# Substitutions in a nanobody modelled against an AsnC/Lrp ligand-binding domain

The target is an AsnC/Lrp ligand-binding domain-containing transcription regulator from Nitrososphaerota.

Target sequence: MQVAYALLTVEPGHEEETLAELKRIENVKETYRVYGVYDIVVRIEAENHEKLRAIISKIRHIQRIRSTTTLIVWE

Starting nanobody, numbered sequentially along the chain: DVQLVESGGGLVQAGGSLGLSCAASGTDISRGFVGWYRQAPGKQREMVATSLATGVTVYADSAKGRFTISRDNAKNTVYLQMNSLKPEDTAVYYCNYQLLRPGGPAQVYWGQGTQVTVSS

Folding the sequences together gives this model.
């Protein structure tokens, strides 16, 4: 089991629609609207590294996301 | 009510180290993100480091490799260890707590700030 956080910036005014798209991705377990440099933080749980990479790719294809930063949880 | 109290600020020479702490009350920091922001005179407040969970951290580029954020949920406290300090690190440092709320924006809380001054 691989756990990661994706830290997202989103086009202003499109945060709620982006949250809705994120919640439809099976391996996205938690979604949060946050303050600061990032707009949305998601927690991802994937069976292995290959699946984690696929989930990150799905997130990156969401139209209103401007940037994605991934933090892998060790252990 | 939620209160955040920073401590540990002061005057330090360039190249030196300083440790900041932020004690929270009226909340349980395990329910959210905690971090440090700073504001130099005439500049916008900027993120320095944020702890999303124990061992899960993000840093501004200016802080990477020099600063370490940590949290102790049992003590309801967040820390910032600052090493290799530079004059450009001079700022008021603020503790930030984001109480996470499913489906809505986080509720954001700030401390009063602690001054860090780095002399050349």
């Amino acid at each position: 089991m691989q756990v990661a956080y994706a830290l997202l910036t989103v086009e202003p005014g499109h945060e709620e629609e982006t949250l809705a798209e994120l919640k439809r991705i099976e391996n996205v377990k938690e979604t949060y609207r946050v303050y600061g440099v990032y707009d949305i933080v998601v927690r991802i749980e994937a069976e292995n590294h290959e699946k984690l990479r696929a989930i990150i790719s799905k997130i990156r294809h969401i139209q209103r996301i401007r940037s994605t930063t991934t933090l892998i949880v060790w252990e | 009510d939620v209160q955040l109290v920073e401590s540990g600020g002061g005057l330090v020479q360039a190249g030196g180290s300083l440790g900041l702490s932020c004690a929270a009350s009226g909340t349980d920091i395990s329910r959210g993100f905690v971090g440090w922001y700073r504001q130099a005179p005439g500049k916008q407040r900027e993120m320095v480091a944020t702890s999303l969970a124990t061992g899960v951290t993000v840093y501004a580029d200016s802080a990477k490799g020099r600063f370490t954020i940590s949290r102790d949920n049992a003590k309801n406290t967040v820390y910032l260890q600052m090493n290799s300090l530079k004059p450009e690190d001079t700022a008021v440092y603020y503790c930030n707590y984001q109480l996470l709320r499913p489906g809505g924006p986080a509720q954001v809380y700030w401390g009063q700030g602690t001054q860090v001054t780095v002399s050349s």

All structures and effects on binding described here are computed predictions, not measurements.

## Step 1: Ala53 to Glu, Gln98 to Asn

The nanobody's Ala53, in CDR2, grazes target Tyr5. Gln98, in CDR3, lies against target Tyr35 and hydrogen-bonds to its backbone. Changing both is predicted to be severely damaging, so the starting design remains the incumbent, the best so far. No reliable complex emerges. The shorter Asn may fit Tyr35 less well, but this step cannot separate the two substitutions.

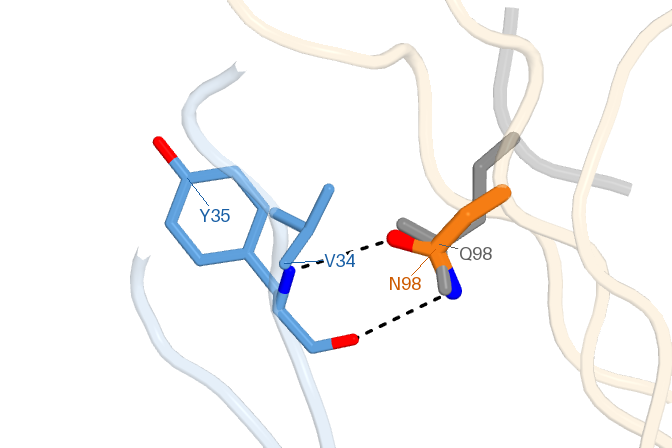
Gln98 to Asn beside target Val34 and Tyr35, with the old side chain gray, the new one orange and target residues blue. The close-ups each come from a single predicted structure, whose polar contacts are dashed; some don't hold up in repeat predictions, and the text doesn't count them.

## Step 2: Leu52 to Asp, Leu100 to Ser

Leu52 in CDR2 rests on target Tyr5, and Leu100 in CDR3 on target Tyr32. The pair is predicted to be very damaging, leaving the binding mode uncertain. Small polar side chains probably cannot replace the hydrophobic cover that leucine gives these aromatic residues.

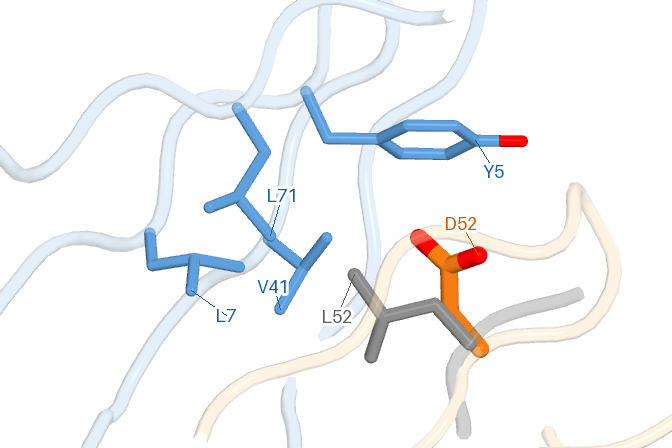
Leu52 to Asp, overlaid on the earlier pose, with target Tyr5, Leu7, Val41 and Leu71.

## Step 3: Leu100 to Ile, Gly104 to Asn

Leu100 contacts target Tyr32, while Gly104 in CDR3 only brushes target Arg33. The prediction is again severely damaging, with no dependable pose. Ile preserves hydrophobicity but branches closer to the backbone, and Asn restricts the loop more than Gly does. Either could be responsible.

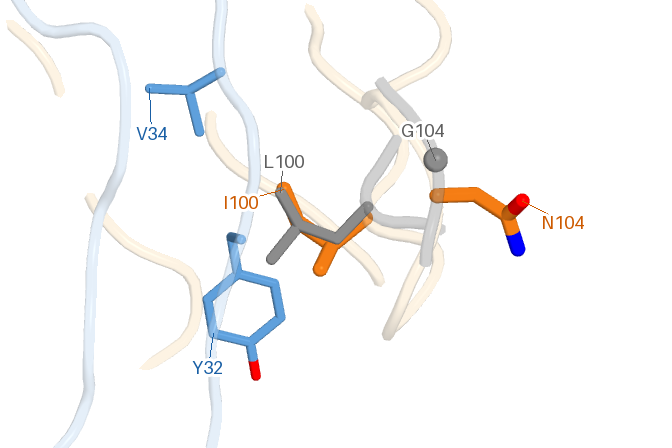
Leu100 to Ile and Gly104 to Asn, with target Tyr32 and Val34.

## Step 4: Val56 to Leu, Gly103 to Phe

Val56 in CDR2 sits against target Tyr5 and Val73; Gly103 in CDR3 has no lasting target contact. This combination is predicted to be damaging. Leu56 keeps both partners and adds target Leu71, while Phe103 finds none. The contacts do not explain the decline.

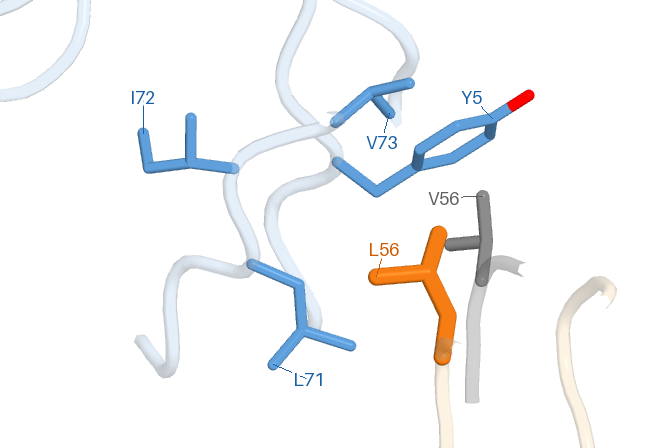
Val56 to Leu among target Tyr5, Leu71, Ile72 and Val73.

## Step 5: Val56 to Tyr, Pro105 to Leu

Val56 meets target Tyr5 and Val73, and Pro105 in CDR3 lightly touches target Arg33. Replacing them is predicted to be highly damaging, and the nanobody cannot be placed with confidence. An aromatic ring may overfill the space that suits valine, or the loop may need proline's rigidity.

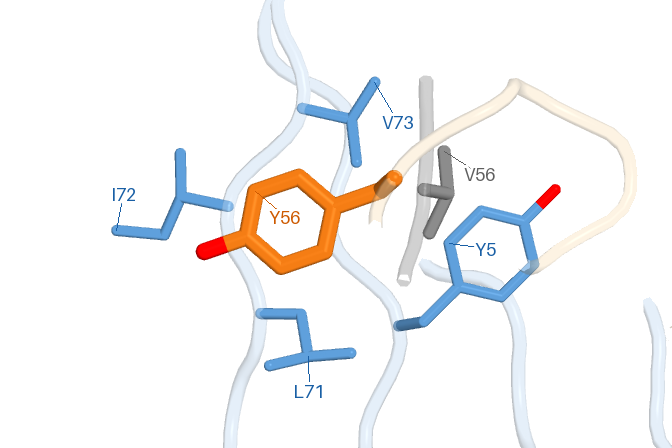
Val56 to Tyr with target Tyr5, Leu71, Ile72 and Val73.

## Step 6: Val58 to Thr, Gly104 to Asp

Val58 in CDR2 nestles against target Leu7 and Tyr38, while Gly104 skims target Arg33. The predicted effect is severely damaging, with no trustworthy pose. Thr has valine's shape but would bring a hydroxyl into a hydrophobic contact. Both variants lacking Gly104 have also fared badly, so lost loop flexibility is another plausible cause.

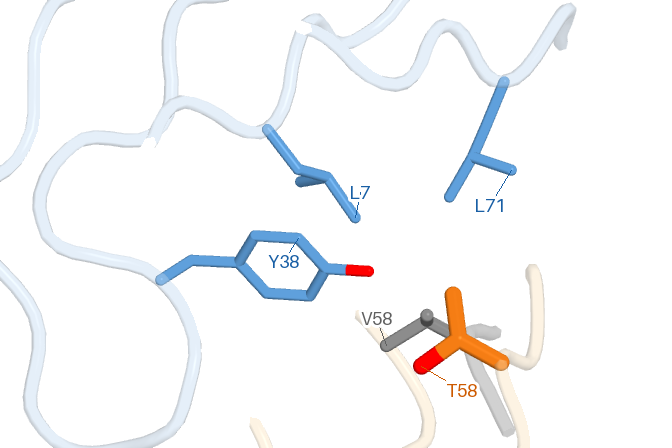
Val58 to Thr near target Leu7, Tyr38 and Leu71.

## Step 7: Thr54 to Pro, Thr57 to Ser

In CDR2, Thr54 makes no persistent target contact and Thr57 just reaches target Leu71. Together the substitutions are predicted to be advantageous, and this design becomes the incumbent. Pro54 stays clear of the target and Ser57 remains a marginal contact. The benefit may be indirect, perhaps because proline steadies the loop.

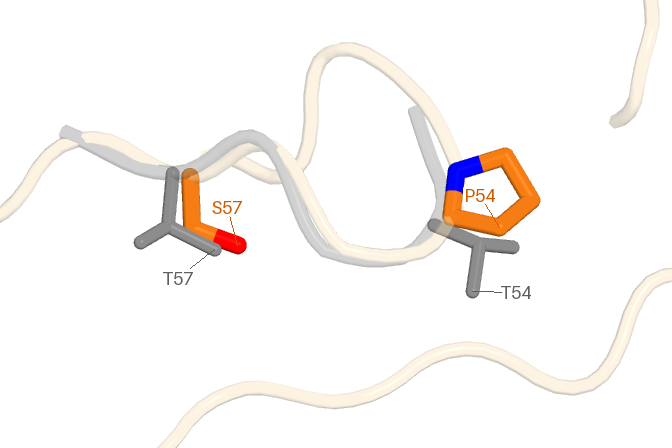
Thr54 to Pro and Thr57 to Ser, with no target residue close enough to draw.

## Step 8: Val58 to Pro, Pro105 to Glu

In the new incumbent, Val58 contacts target Leu7 and Pro105 leans on target Arg33. This pair is predicted to be damaging. Pro58 nevertheless reaches target Leu7, Tyr38 and Leu71, and Glu105 adds a salt bridge to its contact with Arg33. Backbone costs may outweigh these additions: position 58 loses its amide hydrogen and position 105 its constraining ring.

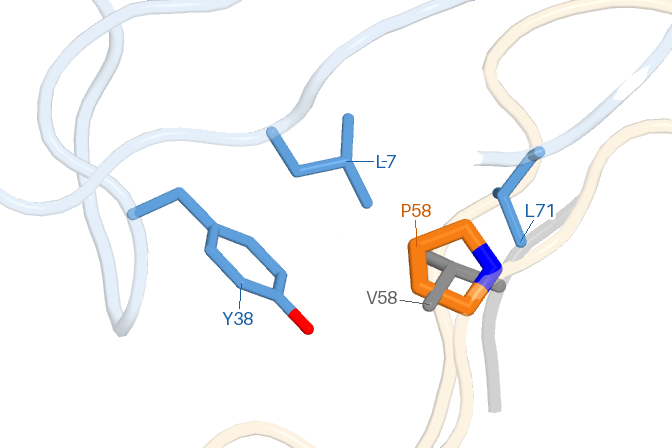
Val58 to Pro beside target Leu7, Tyr38 and Leu71.

## Step 9: Gln98 to Trp, Val108 to Leu

Both CDR3 residues lie against target Tyr35, with Gln98 also hydrogen-bonding to its backbone. Enlarging them is predicted to be very damaging, and no convincing complex results. Trp is unlikely to reproduce glutamine's hydrogen bond, and the added bulk may crowd Tyr35.

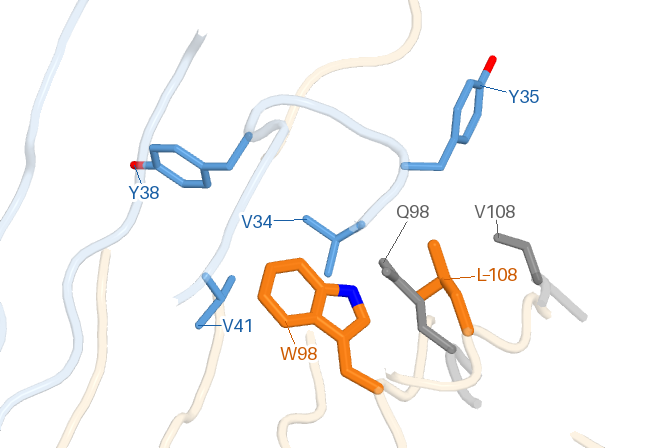
Gln98 to Trp and Val108 to Leu, with target Val34, Tyr35, Tyr38 and Val41.

## Step 10: Phe33 to Leu, Gly103 to Arg

The nanobody's Phe33, in CDR1, covers target Val34 and Val41, while Gly103 has no stable partner. The change is predicted to be advantageous, and both substitutions enter the incumbent. Leu33 retains only Val34, and Arg103 forms no steady contact. Elsewhere, framework Met47 now meets target Val37, and Val58 meets target Tyr38, restoring contacts seen in the starting design. A smaller hydrophobic residue at 33 may let the surfaces settle together, though Arg103 could also contribute.

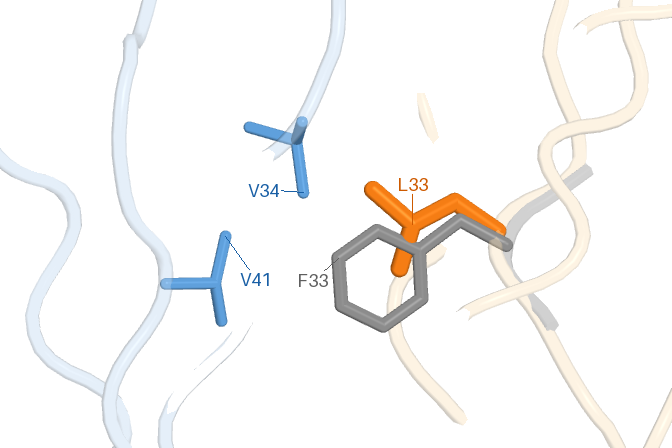
Nanobody Phe33 to Leu beside target Val34 and Val41.

## Step 11: Ala53 to Gly, Pro105 to Asp

Ala53 makes glancing contact with target Tyr5, and Pro105 rests against target Arg33. Here the prediction is damaging. Gly53 loses touch with the target, while Asp105 forms a salt bridge with Arg33. As with Glu105, the charge pair brings no net gain, possibly because the substitutions loosen the loops.

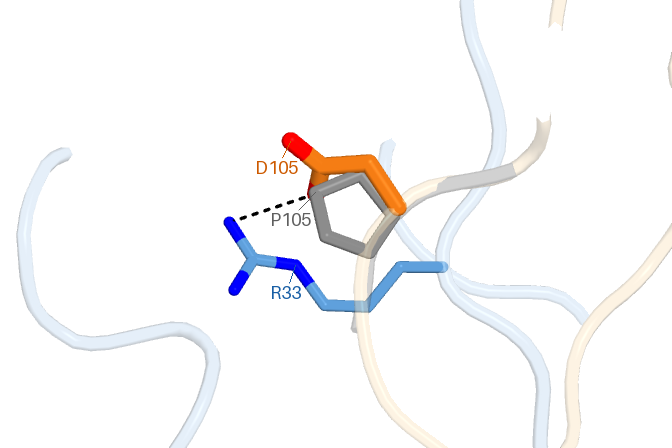
Pro105 to Asp next to target Arg33.

## Step 12: Leu52 to Lys, Ser57 to Arg

Leu52 now sits among target Tyr5, Leu7 and Leu71, with Ser57 at the edge of Leu71. Introducing two positive charges is predicted to be severely damaging and leaves the pose unresolved. Lys52, like Asp52 before it, would put a charge against a largely hydrophobic patch, a likely penalty whichever its sign.

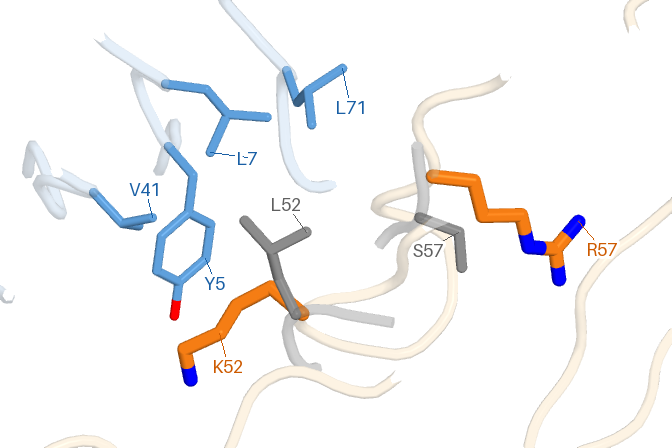
Leu52 to Lys and Ser57 to Arg, with target Tyr5, Leu7, Val41 and Leu71.

## Step 13: Ala53 to Glu, Pro102 to Gln

Ala53 grazes target Tyr5, and Pro102 in CDR3 brushes target Lys23 and Thr31. These substitutions are predicted to be advantageous and are carried forward. Glu53 hydrogen-bonds to Tyr5, lies against Tyr5 and target Val73, and forms a salt bridge with target Arg43. Gln102 only skims Lys23, and Leu52 loses contact with target Leu7.

Glu53 is the likelier source of the gain, since its length lets it cross the hydrophobic patch to polar partners. This also casts suspicion on Asn98 in step 1, although the surrounding sequence has since changed.

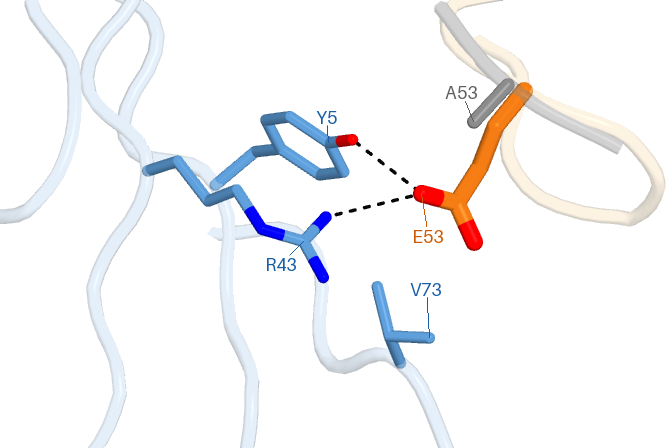
Ala53 to Glu with target Tyr5, Arg43 and Val73.

## Step 14: Pro105 to Asp, Ala106 to Tyr

Pro105 contacts target Arg33, and Ala106 in CDR3 shares a backbone-to-backbone hydrogen bond with the same residue. The pair is predicted to be highly damaging. Tyr106 spreads over target Arg33, Val34 and Tyr35, but the hydrogen bond disappears and Asp105 hardly reaches Arg33. Gln102 gains contacts with target Glu30 and Tyr32. The bulky ring may push CDR3 out of its backbone pairing.

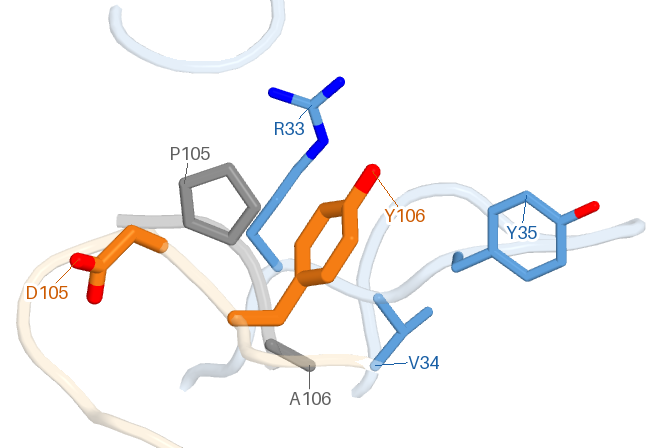
Ala106 to Tyr and Pro105 to Asp, with target Arg33, Val34 and Tyr35.

## Step 15: Gln98 to Asn, Leu100 to Phe

Gln98 holds target Tyr35 through side-chain packing and a hydrogen bond to its backbone, while Leu100 adjoins target Tyr32. The predicted result is severely damaging. Asn98 keeps the hydrogen bond but shifts its packing to target Val34, which Phe100 touches along with Tyr32.

The nanobody's Tyr37 gains a hydrogen bond to the backbone of target Val37, Leu52 regains target Leu7, and Ala106 meets Val34. However, framework Tyr37 and Trp110 both lose Tyr35. Uncovering this residue probably costs more than the new contacts return.

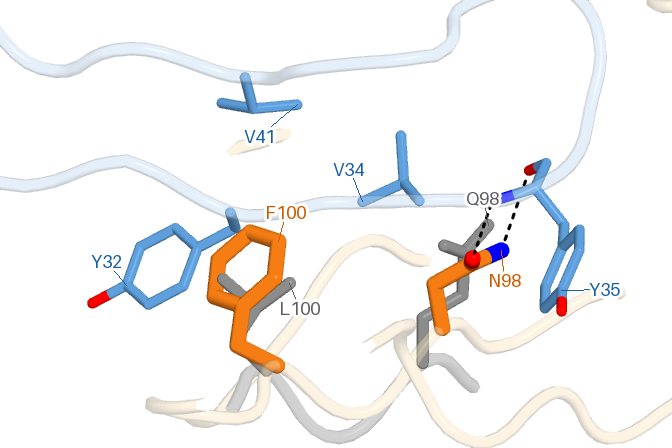
Gln98 to Asn and Leu100 to Phe, with target Tyr32, Val34, Tyr35 and Val41.

## Step 16: Leu33 to Gly, Pro105 to Ile

Leu33 touches target Val34, and Pro105 target Arg33. Exchanging them is predicted to be very damaging, with no credible binding mode. Position 33 accommodates Phe or Leu, but Gly probably leaves a cavity. Ile105 also removes the proline, which no improved design has done.

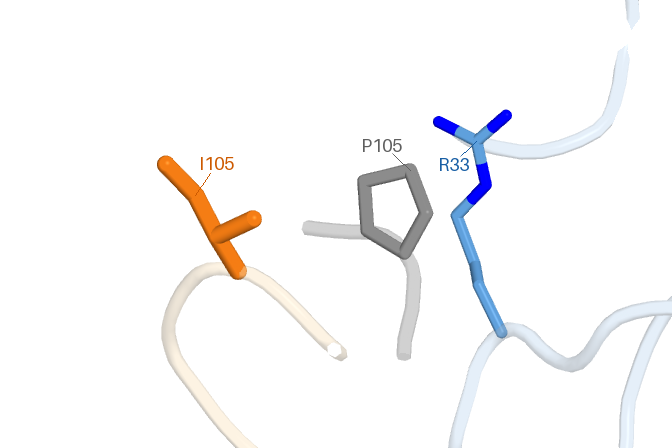
Pro105 to Ile, overlaid on the earlier pose, beside target Arg33.

## Step 17: Val56 to Gly, Gln98 to Arg

Val56 contacts target Tyr5, Leu71 and Val73, while Gln98 lies on target Tyr35 and hydrogen-bonds to its backbone. This variant is predicted to be severely damaging and has no well-defined pose. Gly removes a hydrophobic contact, and the longer, charged Arg may not fit where glutamine does.

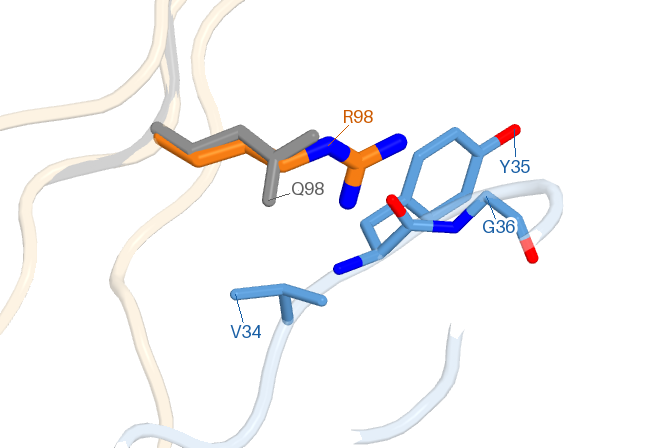
Gln98 to Arg, overlaid on the earlier pose, with target Val34, Tyr35 and Gly36.

## The resulting design

The best design is the incumbent from step 13, which carries Leu33, Glu53, Pro54, Ser57, Gln102 and Arg103. It is predicted to be strongly advantageous relative to the start, with a confidently modelled interface.

Final sequence: DVQLVESGGGLVQAGGSLGLSCAASGTDISRGLVGWYRQAPGKQREMVATSLEPGVSVYADSAKGRFTISRDNAKNTVYLQMNSLKPEDTAVYYCNYQLLRQRGPAQVYWGQGTQVTVSS

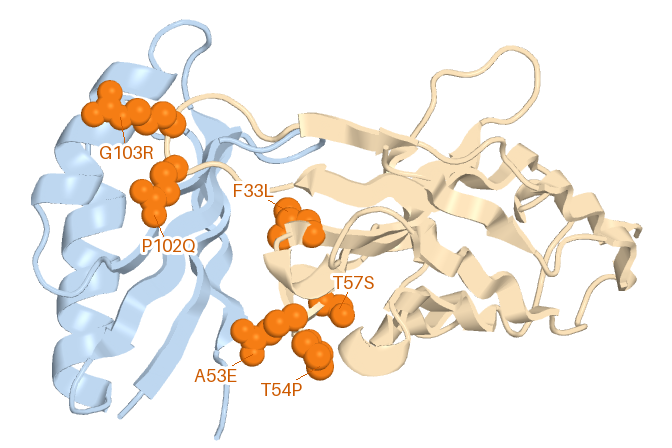
The final complex, with the target pale blue, the nanobody pale orange and side chains that differ from the start as orange spheres.

## What the target wants from a binder

Because every step changes two residues, preferences at single positions are inferences.

On the target's strand surface and adjoining loops, the predictions favor compact aliphatic side chains: Leu52, Val56 and Val58 against target Tyr5, Leu7, Tyr38, Leu71 and Val73. At the rim, they favor a long acidic residue at 53 that reaches target Tyr5 and Arg43.

Around target Tyr35, they favor Gln98 with its hydrogen bond, supported by the nanobody's Tyr37, Val108 and Trp110. Nearby, Leu33 covers target Val34, Met47 target Val37, and Leu100 target Tyr32. Along target Arg33, the preferred arrangement is a flexible Gly104, a rigid Pro105 and a small Ala106 that allows backbone pairing. Positions 54, 57, 102 and 103, with little or no target contact, leave room for variation.

The predictions disfavor charge at 52, polarity or proline at 58, glycine at 33 or 56, extra bulk at 56 or 106, and every tested replacement of Gln98, Leu100 or Pro105. Added contacts, even salt bridges to target Arg33, are not expected to improve binding if they come at the expense of loop shape or the packing around target Tyr35.